Nanobody design against proteasome assembly chaperone 4

A tryptophan sits among the strands of proteasome assembly chaperone 4 from Hymenoptera, in a site it shares with other aromatic rings, methionines and polar amides. The binder for this site is a nanobody. Every structure and outcome here is computed, and no binding has been measured.

Target sequence: MMVNTAEKKSEVELLPCNFKFHNFIVKIGDTNINCQIIRMEDSLYLWIGDSVNGSMEDLSFALTSSFEKQPIATKIMGSIANATSTNMAKRLSMKFGKAIYVSFNITPNNIILPGIEKRIQEEFKTHADLLSF

Starting nanobody: EVQLQESGGGLVQAGGSLRLSCAASGSTFRILNAGWYRQAPGKQREVVAVIFPGGIKLYVDSVKGRFTISRDNAKNTVYLQMNSLKPEDTAVYYCNVHVLTTGIVEEWGKGTLVTVSS

Backbone model:
């Protein structure tokens, strides 16, 4: 039996707060990847993973600096050797001019990673309110 | 399929403390993020605290420094430690989670009443 969350999400979005949750699935071949974009007061939070696997302990942060032409990024949690979330946060922060947290909790490859990023950019285009802050 | 049960509410004097618990149960799931919201009589529901994957915690300004959100993933339980309680904290407190099943699903608890007397 599937989900009855749409009505409850509508009720939450009427609260006097700046949090907005946008959930979607990215299909790449036969692989389904769960994604959540959260608009917070001053930043975006992006979670990428699956329902049964992967760590929830990866987290990177990036922001665009007026002092540097490139975004500044750092790993907050997880292995520094795994730069996937850090590099994604840099690219998205540069693209959208926003402070962005990224938690990336699947094994990347040359097909999945670009596919996820392409879809995330499409979601921001079709849901521009996620960037209204 | 995931159900939430809040507990730990009650009557407490101003300056006192309470710890709210939100236990999640159901078939195979993982808690992605969790939060506590409250609704005072005659007011709209407002966010109190949220905890995200990776350990980021956010609080509304009126509770910052007094309330602490935490989670125990082994028990699928989310907590709100409320210290230095004030009468204006009186409300029904609701647990909210986004859980991973086959997709991401939002669930709400039924609420637990906190009454702070002066």
């Amino acid at each position: 039996m599937m989900v009855n969350t749409a009505e409850k999400k509508s009720e939450v979005e009427l609260l006097p707060c700046n949090f907005k949750f946008h959930n979607f699935i990215v299909k790449i071949g036969d692989t389904n990847i769960n994604c959540q974009i959260i608009r917070m007061e001053d930043s975006l939070y992006l979670w990428i993973g699956d329902s049964v696997n992967g760590s929830m302990e990866d987290l990177s942060f990036a922001l665009t600096s007026s002092f540097e032409k490139q975004p500044i990024a750092t790993k907050i949690m997880g292995s520094i050797a795994n730069a996937t979330s850090t590099n994604m946060a840099k690219r998205l922060s540069m693209k959208f001019g926003k402070a962005i947290y990224v938690s990336f909790n699947i094994t990347p490859n040359n097909i999945i990673l670009p596919g996820i990023e392409k879809r995330i950019q499409e979601e921001f285009k079709t849901h521009a309110d996620l960037l209204s802050f | 399929e995931v159900q939430l049960q809040e507990s730990g509410g009650g009557l407490v004097q101003a300056g006192g403390s309470l710890r709210l618990s939100c236990a999640a149960s159901g078939s195979t799931f993982r808690i992605l993020n969790a939060g506590w919201y409250r609704q005072a009589p005659g007011k709209q529901r407002e966010v109190v605290a949220v905890i995200f994957p990776g350990g980021i915690k956010l609080y509304v300004d009126s509770v910052k420094g007094r309330f602490t959100i935490s989670r125990d993933n082994a028990k699928n339980t989310v907590y709100l430690q409320m210290n230095s309680l004030k009468p204006e904290d009186t409300a029904v407190y609701y647990c909210n989670v986004h859980v991973l099943t086959t997709g991401i699903v939002e669930e709400w608890g039924k609420g637990t009443l906190v009454t702070v007397s002066s």

Numbering is sequential along each chain, not by an antibody scheme. Binder CDR1 and CDR3 flank the tryptophan, W47, and neighbouring Q36, while CDR2 covers target F19, I38, M40 and Y45. Each design makes replacements in the best binder so far, called the reference, and is compared with it.

1. L32F in CDR1 and P53G in CDR2 greatly reduce predicted binding. In the reference, L32 packs against target Q36, W47 and M56, while P53 lies against target Y45 and W47 and hydrogen-bonds to Y45 through its backbone. No reliable complex emerges. Phenylalanine may crowd the site, or glycine may loosen the loop.

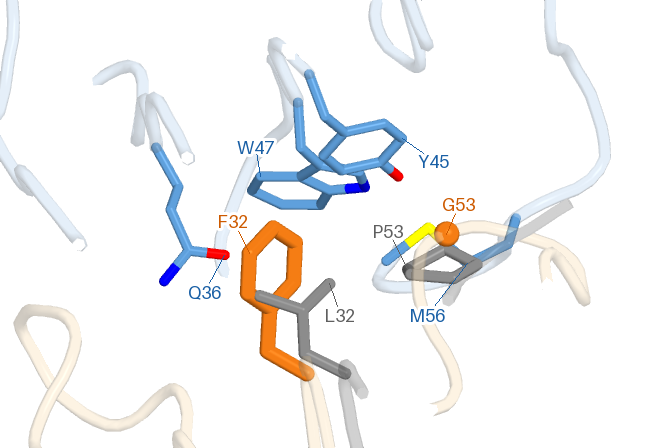
L32F and P53G near target Q36, Y45, W47 and M56, with old side chains in gray, new ones in orange and target residues in blue. The close-ups each come from a single predicted structure, whose polar contacts are dashed; some don't hold up in repeat predictions, and the text doesn't count them.

2. P53V, paired with T101N in CDR3, is predicted to be damaging. Valine keeps the backbone hydrogen bond but trades packing on target Y45 for target M56, and the binder shifts. Residue 101 only grazes target S51 in either form, which suggests that losing the rigid proline ring matters more.

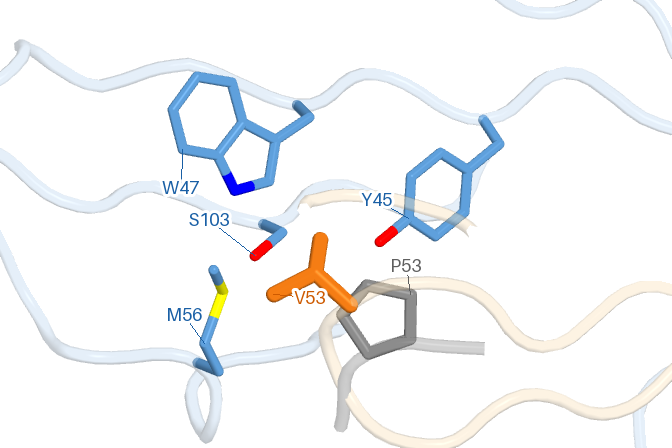
P53V beside target Y45, W47, M56 and S103.

3. With F52L in CDR2 and L100R in CDR3, predicted binding is sharply reduced. Binder F52 normally rests on target I38, M40 and Y45, and L100 on target N34, W47 and S51. The variant cannot be placed with confidence. A long, charged arginine may suit the leucine's place poorly, but the effects cannot be separated.

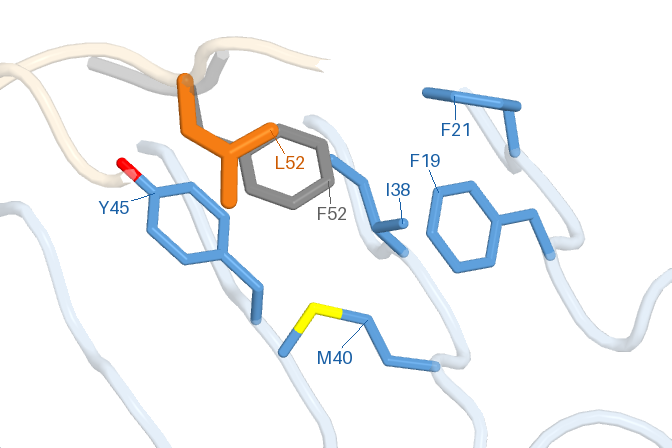
F52L near target F19, F21, I38, M40 and Y45, with the variant laid onto the reference pose.

4. F52S and L100I together are predicted to be severely damaging, and yield no dependable pose. Serine offers little to the hydrophobic patch around target I38 and M40. Isoleucine branches closer to the backbone than leucine and may fit differently against target W47.

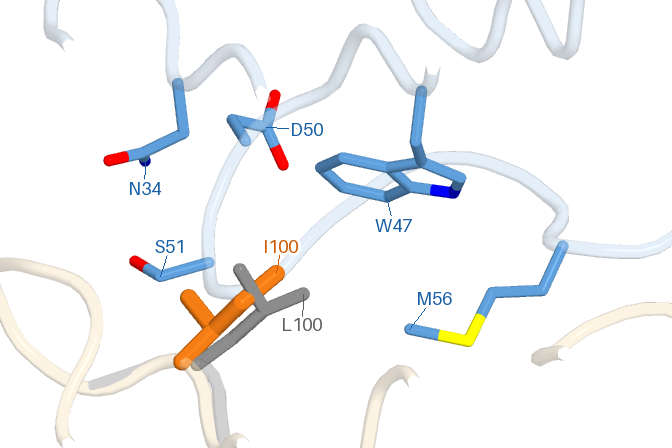
L100I near target N34, W47, D50, S51 and M56, with the variant laid onto the reference pose.

5. The CDR2 replacements V50I and F52L improve predicted binding, and this design becomes the reference. Residue 50 still meets target F19, now with a slightly larger side chain. L52 keeps target I38 and Y45 but releases M40. The contacts do not clearly explain the gain, though they show that position 52 need not be aromatic. This casts suspicion on the arginine in design 3.

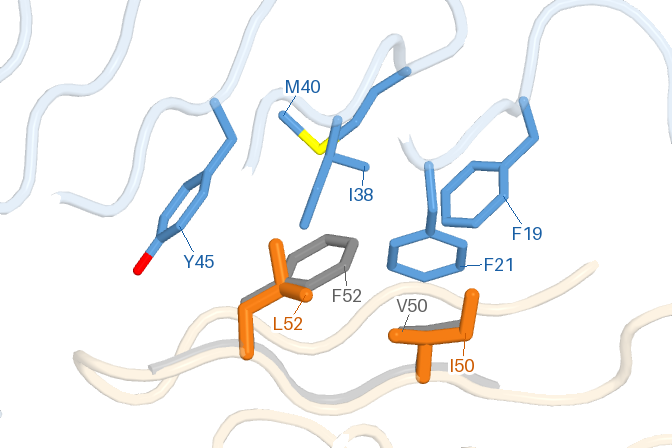
F52L and V50I among target F19, F21, I38, M40 and Y45.

6. Predicted binding is greatly reduced by L32W together with G103S in CDR3. No trustworthy arrangement of the chains is found. Binder G103 only brushes target N34, whereas L32 sits against target Q36, W47 and M56, so the bulk of tryptophan is the likelier difficulty.

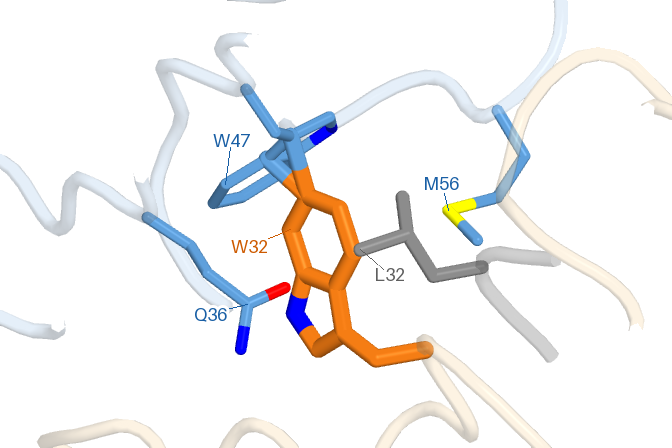
L32W near target Q36, W47 and M56.

7. Combining I50V with L100A is predicted to be highly damaging. Both replacements remove hydrophobic surface, against target F19 and target W47 respectively, and the pose becomes uncertain. Since the starting binder docks with V50, shortening L100 is the more probable cause.

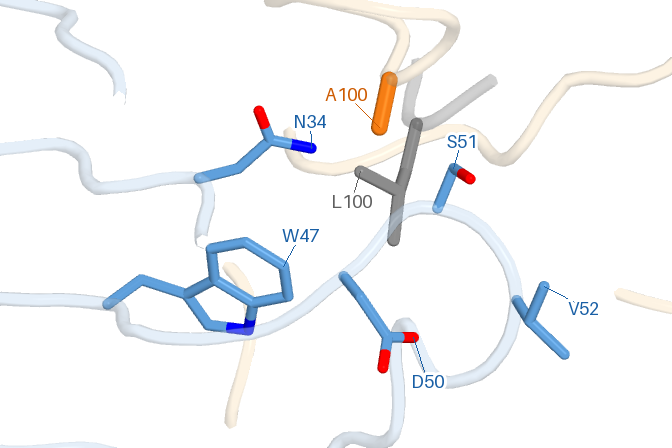
L100A near target N34, W47, D50, S51 and V52.

8. N33H in CDR1 and I104H in CDR3 reduce predicted binding steeply. In the reference, N33 hydrogen-bonds to target Q36 and I104 packs on target N23 and N34. With histidines there, no confident complex is obtained. Either ring may be too wide for its place.

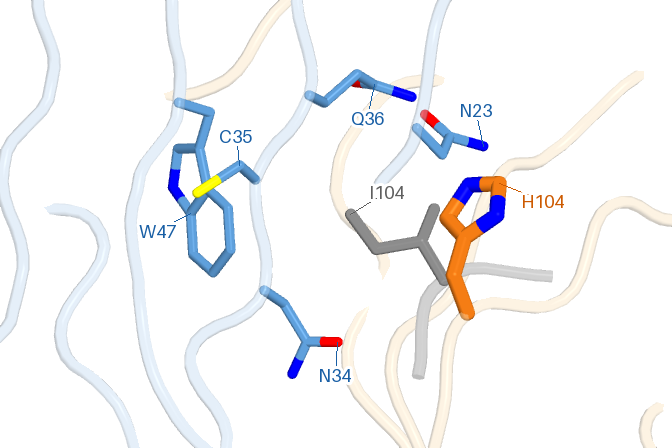
I104H near target N23, N34, C35, Q36 and W47, with the variant laid onto the reference pose.

9. On its own, N33S is predicted to be advantageous, and it is carried forward. Serine preserves the hydrogen bond to target Q36 and also packs on target F21. Binder I50 and L52 now reach F21 too, and binder H98 gains a hydrogen bond to target N23, although L32 leaves target M56. The shorter polar side chain seems to let the surfaces settle closer around F21.

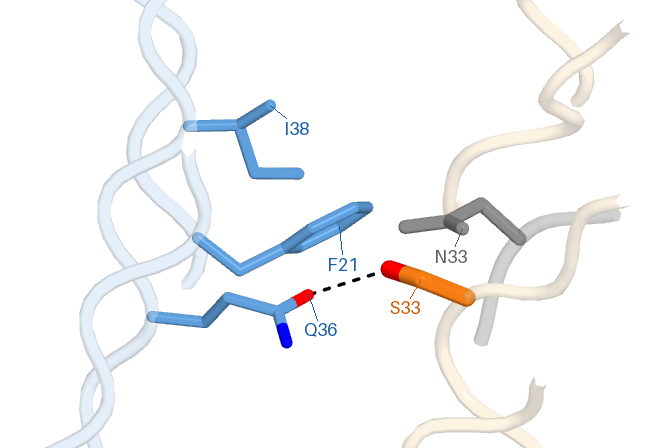
N33S beside target F21, Q36 and I38.

10. Predicted binding is improved by G54V and I56M in CDR2, giving a new reference. Where glycine makes only glancing contact, valine packs on target M56, D58, L59 and M77, and its backbone takes over the hydrogen bond to target Y45 from binder P53. The new methionine keeps target Y45 and Y101 and exchanges L59 for M40. Fuller coverage of this largely hydrophobic surface plausibly explains the pair's gain.

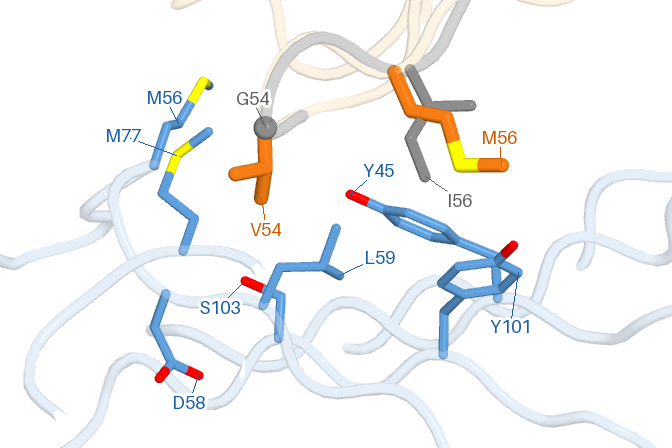
G54V and I56M among target Y45, M56, D58, L59, M77, Y101 and S103.

11. The CDR1 pair R30Y and I31H is predicted to be strongly damaging. Tyrosine packs on target G54 and M56 but lacks the arginine's hydrogen bond to the G54 backbone. Residue 31 remains peripheral. CDR2 also suffers: binder L52 leaves target I38, and binder V54 and M56 lose their bond and packing, respectively, with target Y45. The arginine may help hold the whole binder in register.

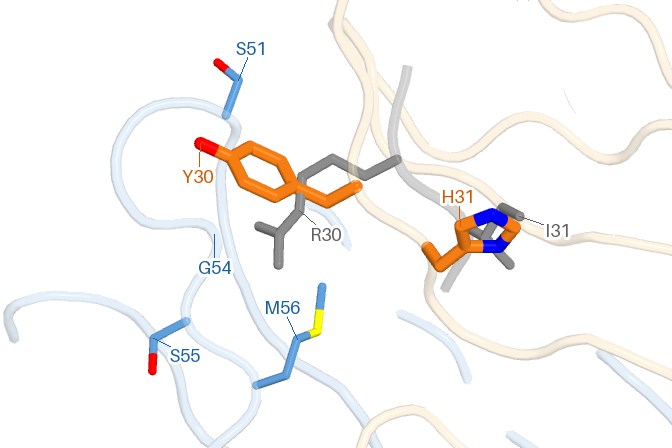
R30Y and I31H beside target S51, G54, S55 and M56.

12. L32F alone greatly reduces predicted binding. The leucine packs on target Q36 and W47, and with phenylalanine there is no reliable pose. Taken with designs 1 and 6, this suggests too little room for an aromatic ring. It also means that design 1 says little about P53G.

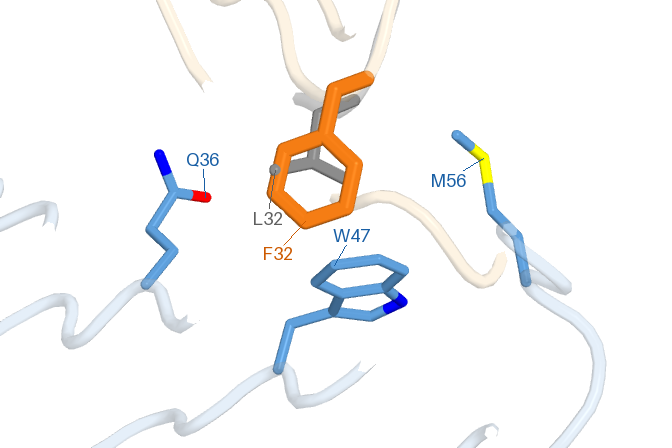
L32F near target Q36, W47 and M56.

13. When L52Q accompanies T101S, predicted binding is much reduced. Glutamine still touches target I38 and Y45, and residue 101 still only skims target S51, but binder V54 loses its hydrogen bond to Y45. A polar amide probably pays a price for leaving water to lie on this nonpolar patch.

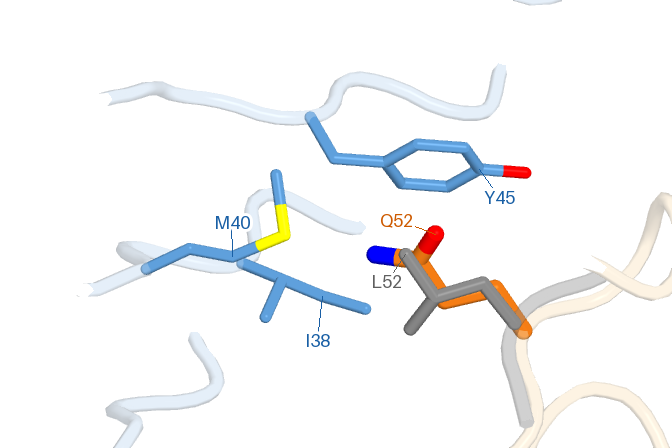
L52Q beside target I38, M40 and Y45.

14. V54D with I104T is predicted to be damaging. Aspartate retains the backbone bond to target Y45, adds a side-chain bond and packs on Y45 and L59, but gives up target M56, D58 and M77. Threonine keeps target N23 while losing N34 and Q36. The binder shifts, and its own M56 leaves Y45. The added bond apparently cannot repay the lost packing, and a negative charge near target D58 may add to the cost.

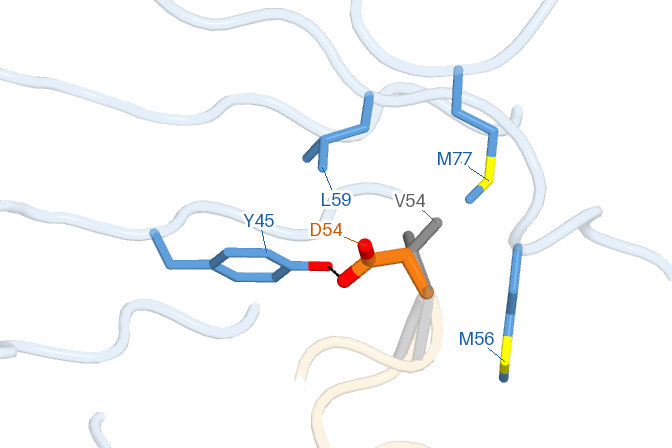
V54D near target Y45, M56, L59 and M77, with the reference binder laid onto the new pose.

15. The single CDR3 replacement H98S reduces predicted binding substantially. Histidine packs on target F21 and hydrogen-bonds to N23 and Q36, whereas serine keeps only the Q36 bond. Binder E106 steps in to bond with both amides, and I104 reaches target W47. However, binder S33, L52 and V54 lose their hold on target F21, I38 and Y45, respectively, suggesting that the histidine supports the wider interface.

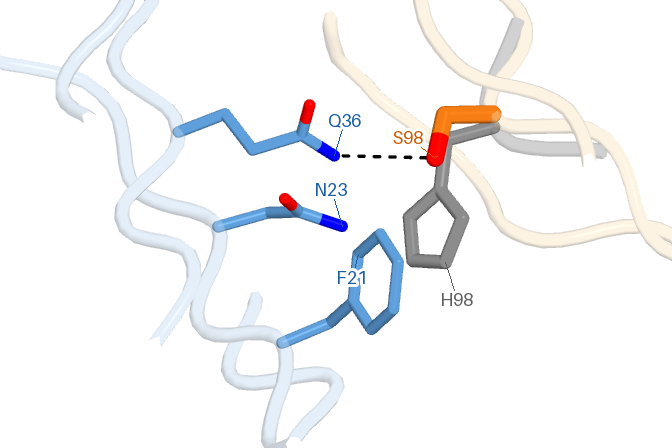
H98S beside target F21, N23 and Q36.

16. H98I is predicted to be very damaging, leaving no credible pose. Isoleucine could offer packing to target F21, but its side chain cannot hydrogen-bond to target N23 or Q36. With design 15, this implies that the position needs both a packing surface and polar groups.

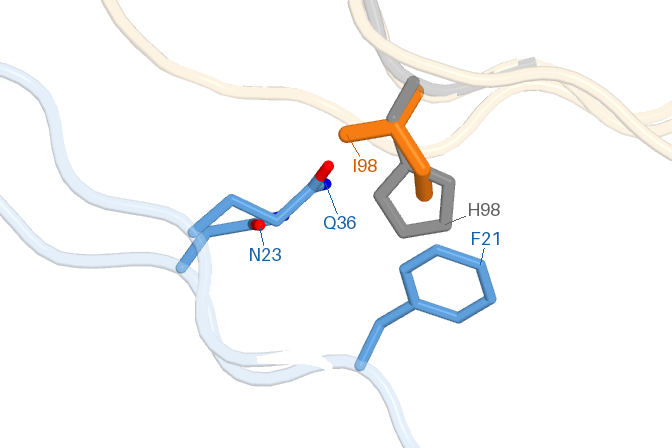
H98I near target F21, N23 and Q36, with the variant laid onto the reference pose.

17. M56I and L100T bring a large reduction in predicted binding. The restored isoleucine scarcely reaches target L59, abandoning the methionine's contacts with target M40, Y45 and Y101. Threonine meets target W47 instead of N34 and S51. Binder R71 gains contact with target M56, but V54 loses its bond to Y45. Both new side chains branch near the backbone and may lack the necessary reach.

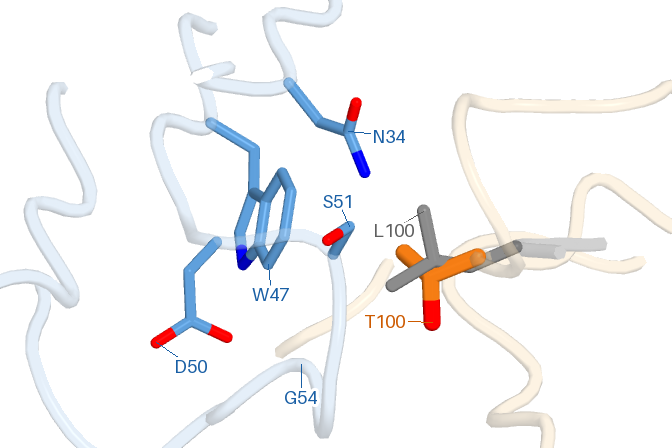
L100T near target N34, W47, D50, S51 and G54.

18. L52W is predicted to be severely damaging. Tryptophan keeps target I38 and Y45 and adds M40, while binder V54 gains target E57 and I104 gains W47. Yet binder P53 lifts off target Y45 and W47, and S33 leaves target F21. The large ring appears to win its own contacts by displacing its neighbours.

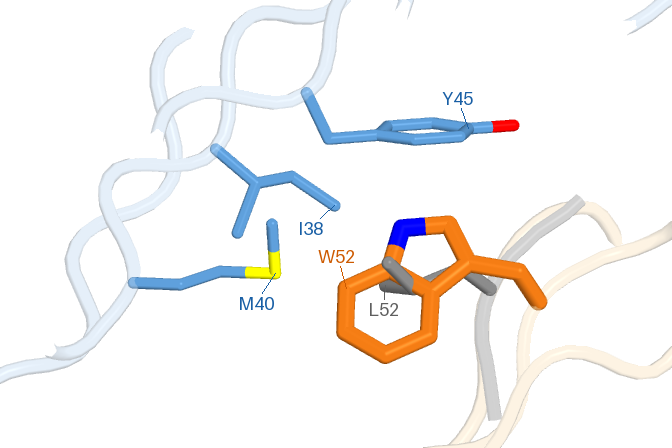
L52W beside target I38, M40 and Y45.

Design 10 is the best overall, carrying N33S, V50I, F52L, G54V and I56M. Its modelled interface is confident, and predicted binding is greatly improved over the start.

Final nanobody: EVQLQESGGGLVQAGGSLRLSCAASGSTFRILSAGWYRQAPGKQREVVAIILPVGMKLYVDSVKGRFTISRDNAKNTVYLQMNSLKPEDTAVYYCNVHVLTTGIVEEWGKGTLVTVSS

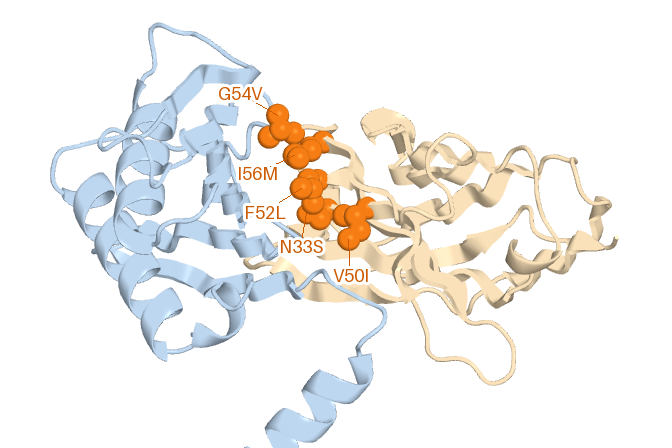
The whole final complex, with the target in pale blue, the binder in pale orange and side chains that differ from the start as orange spheres.

The predictions favor a closely fitted, hydrophobic CDR2. Binder I50 and L58 cover target F19, L52 meets I38 and Y45, and P53 lies against Y45 and W47. Valine at 54 and methionine at 56, favored as a pair, extend this surface to target L59, M77 and Y101. The backbone hydrogen bond to Y45 is worth preserving, though it is not sufficient by itself.

Around target F21, N23 and Q36, the predictions favor polar groups of the right size: a small serine at binder position 33 and a histidine ring at 98. Leucine is preferred at 32, beside target W47. R30, L100 and I104 are best retained, although their replacements appear only in pairs.

The clearest things to avoid are an aromatic ring at binder position 32, tryptophan at 52, and serine or isoleucine at 98. Paired replacements also argue against polar side chains at 52 and a negative charge at 54. On this target, an extra contact is not expected to help if it unseats the surrounding packing.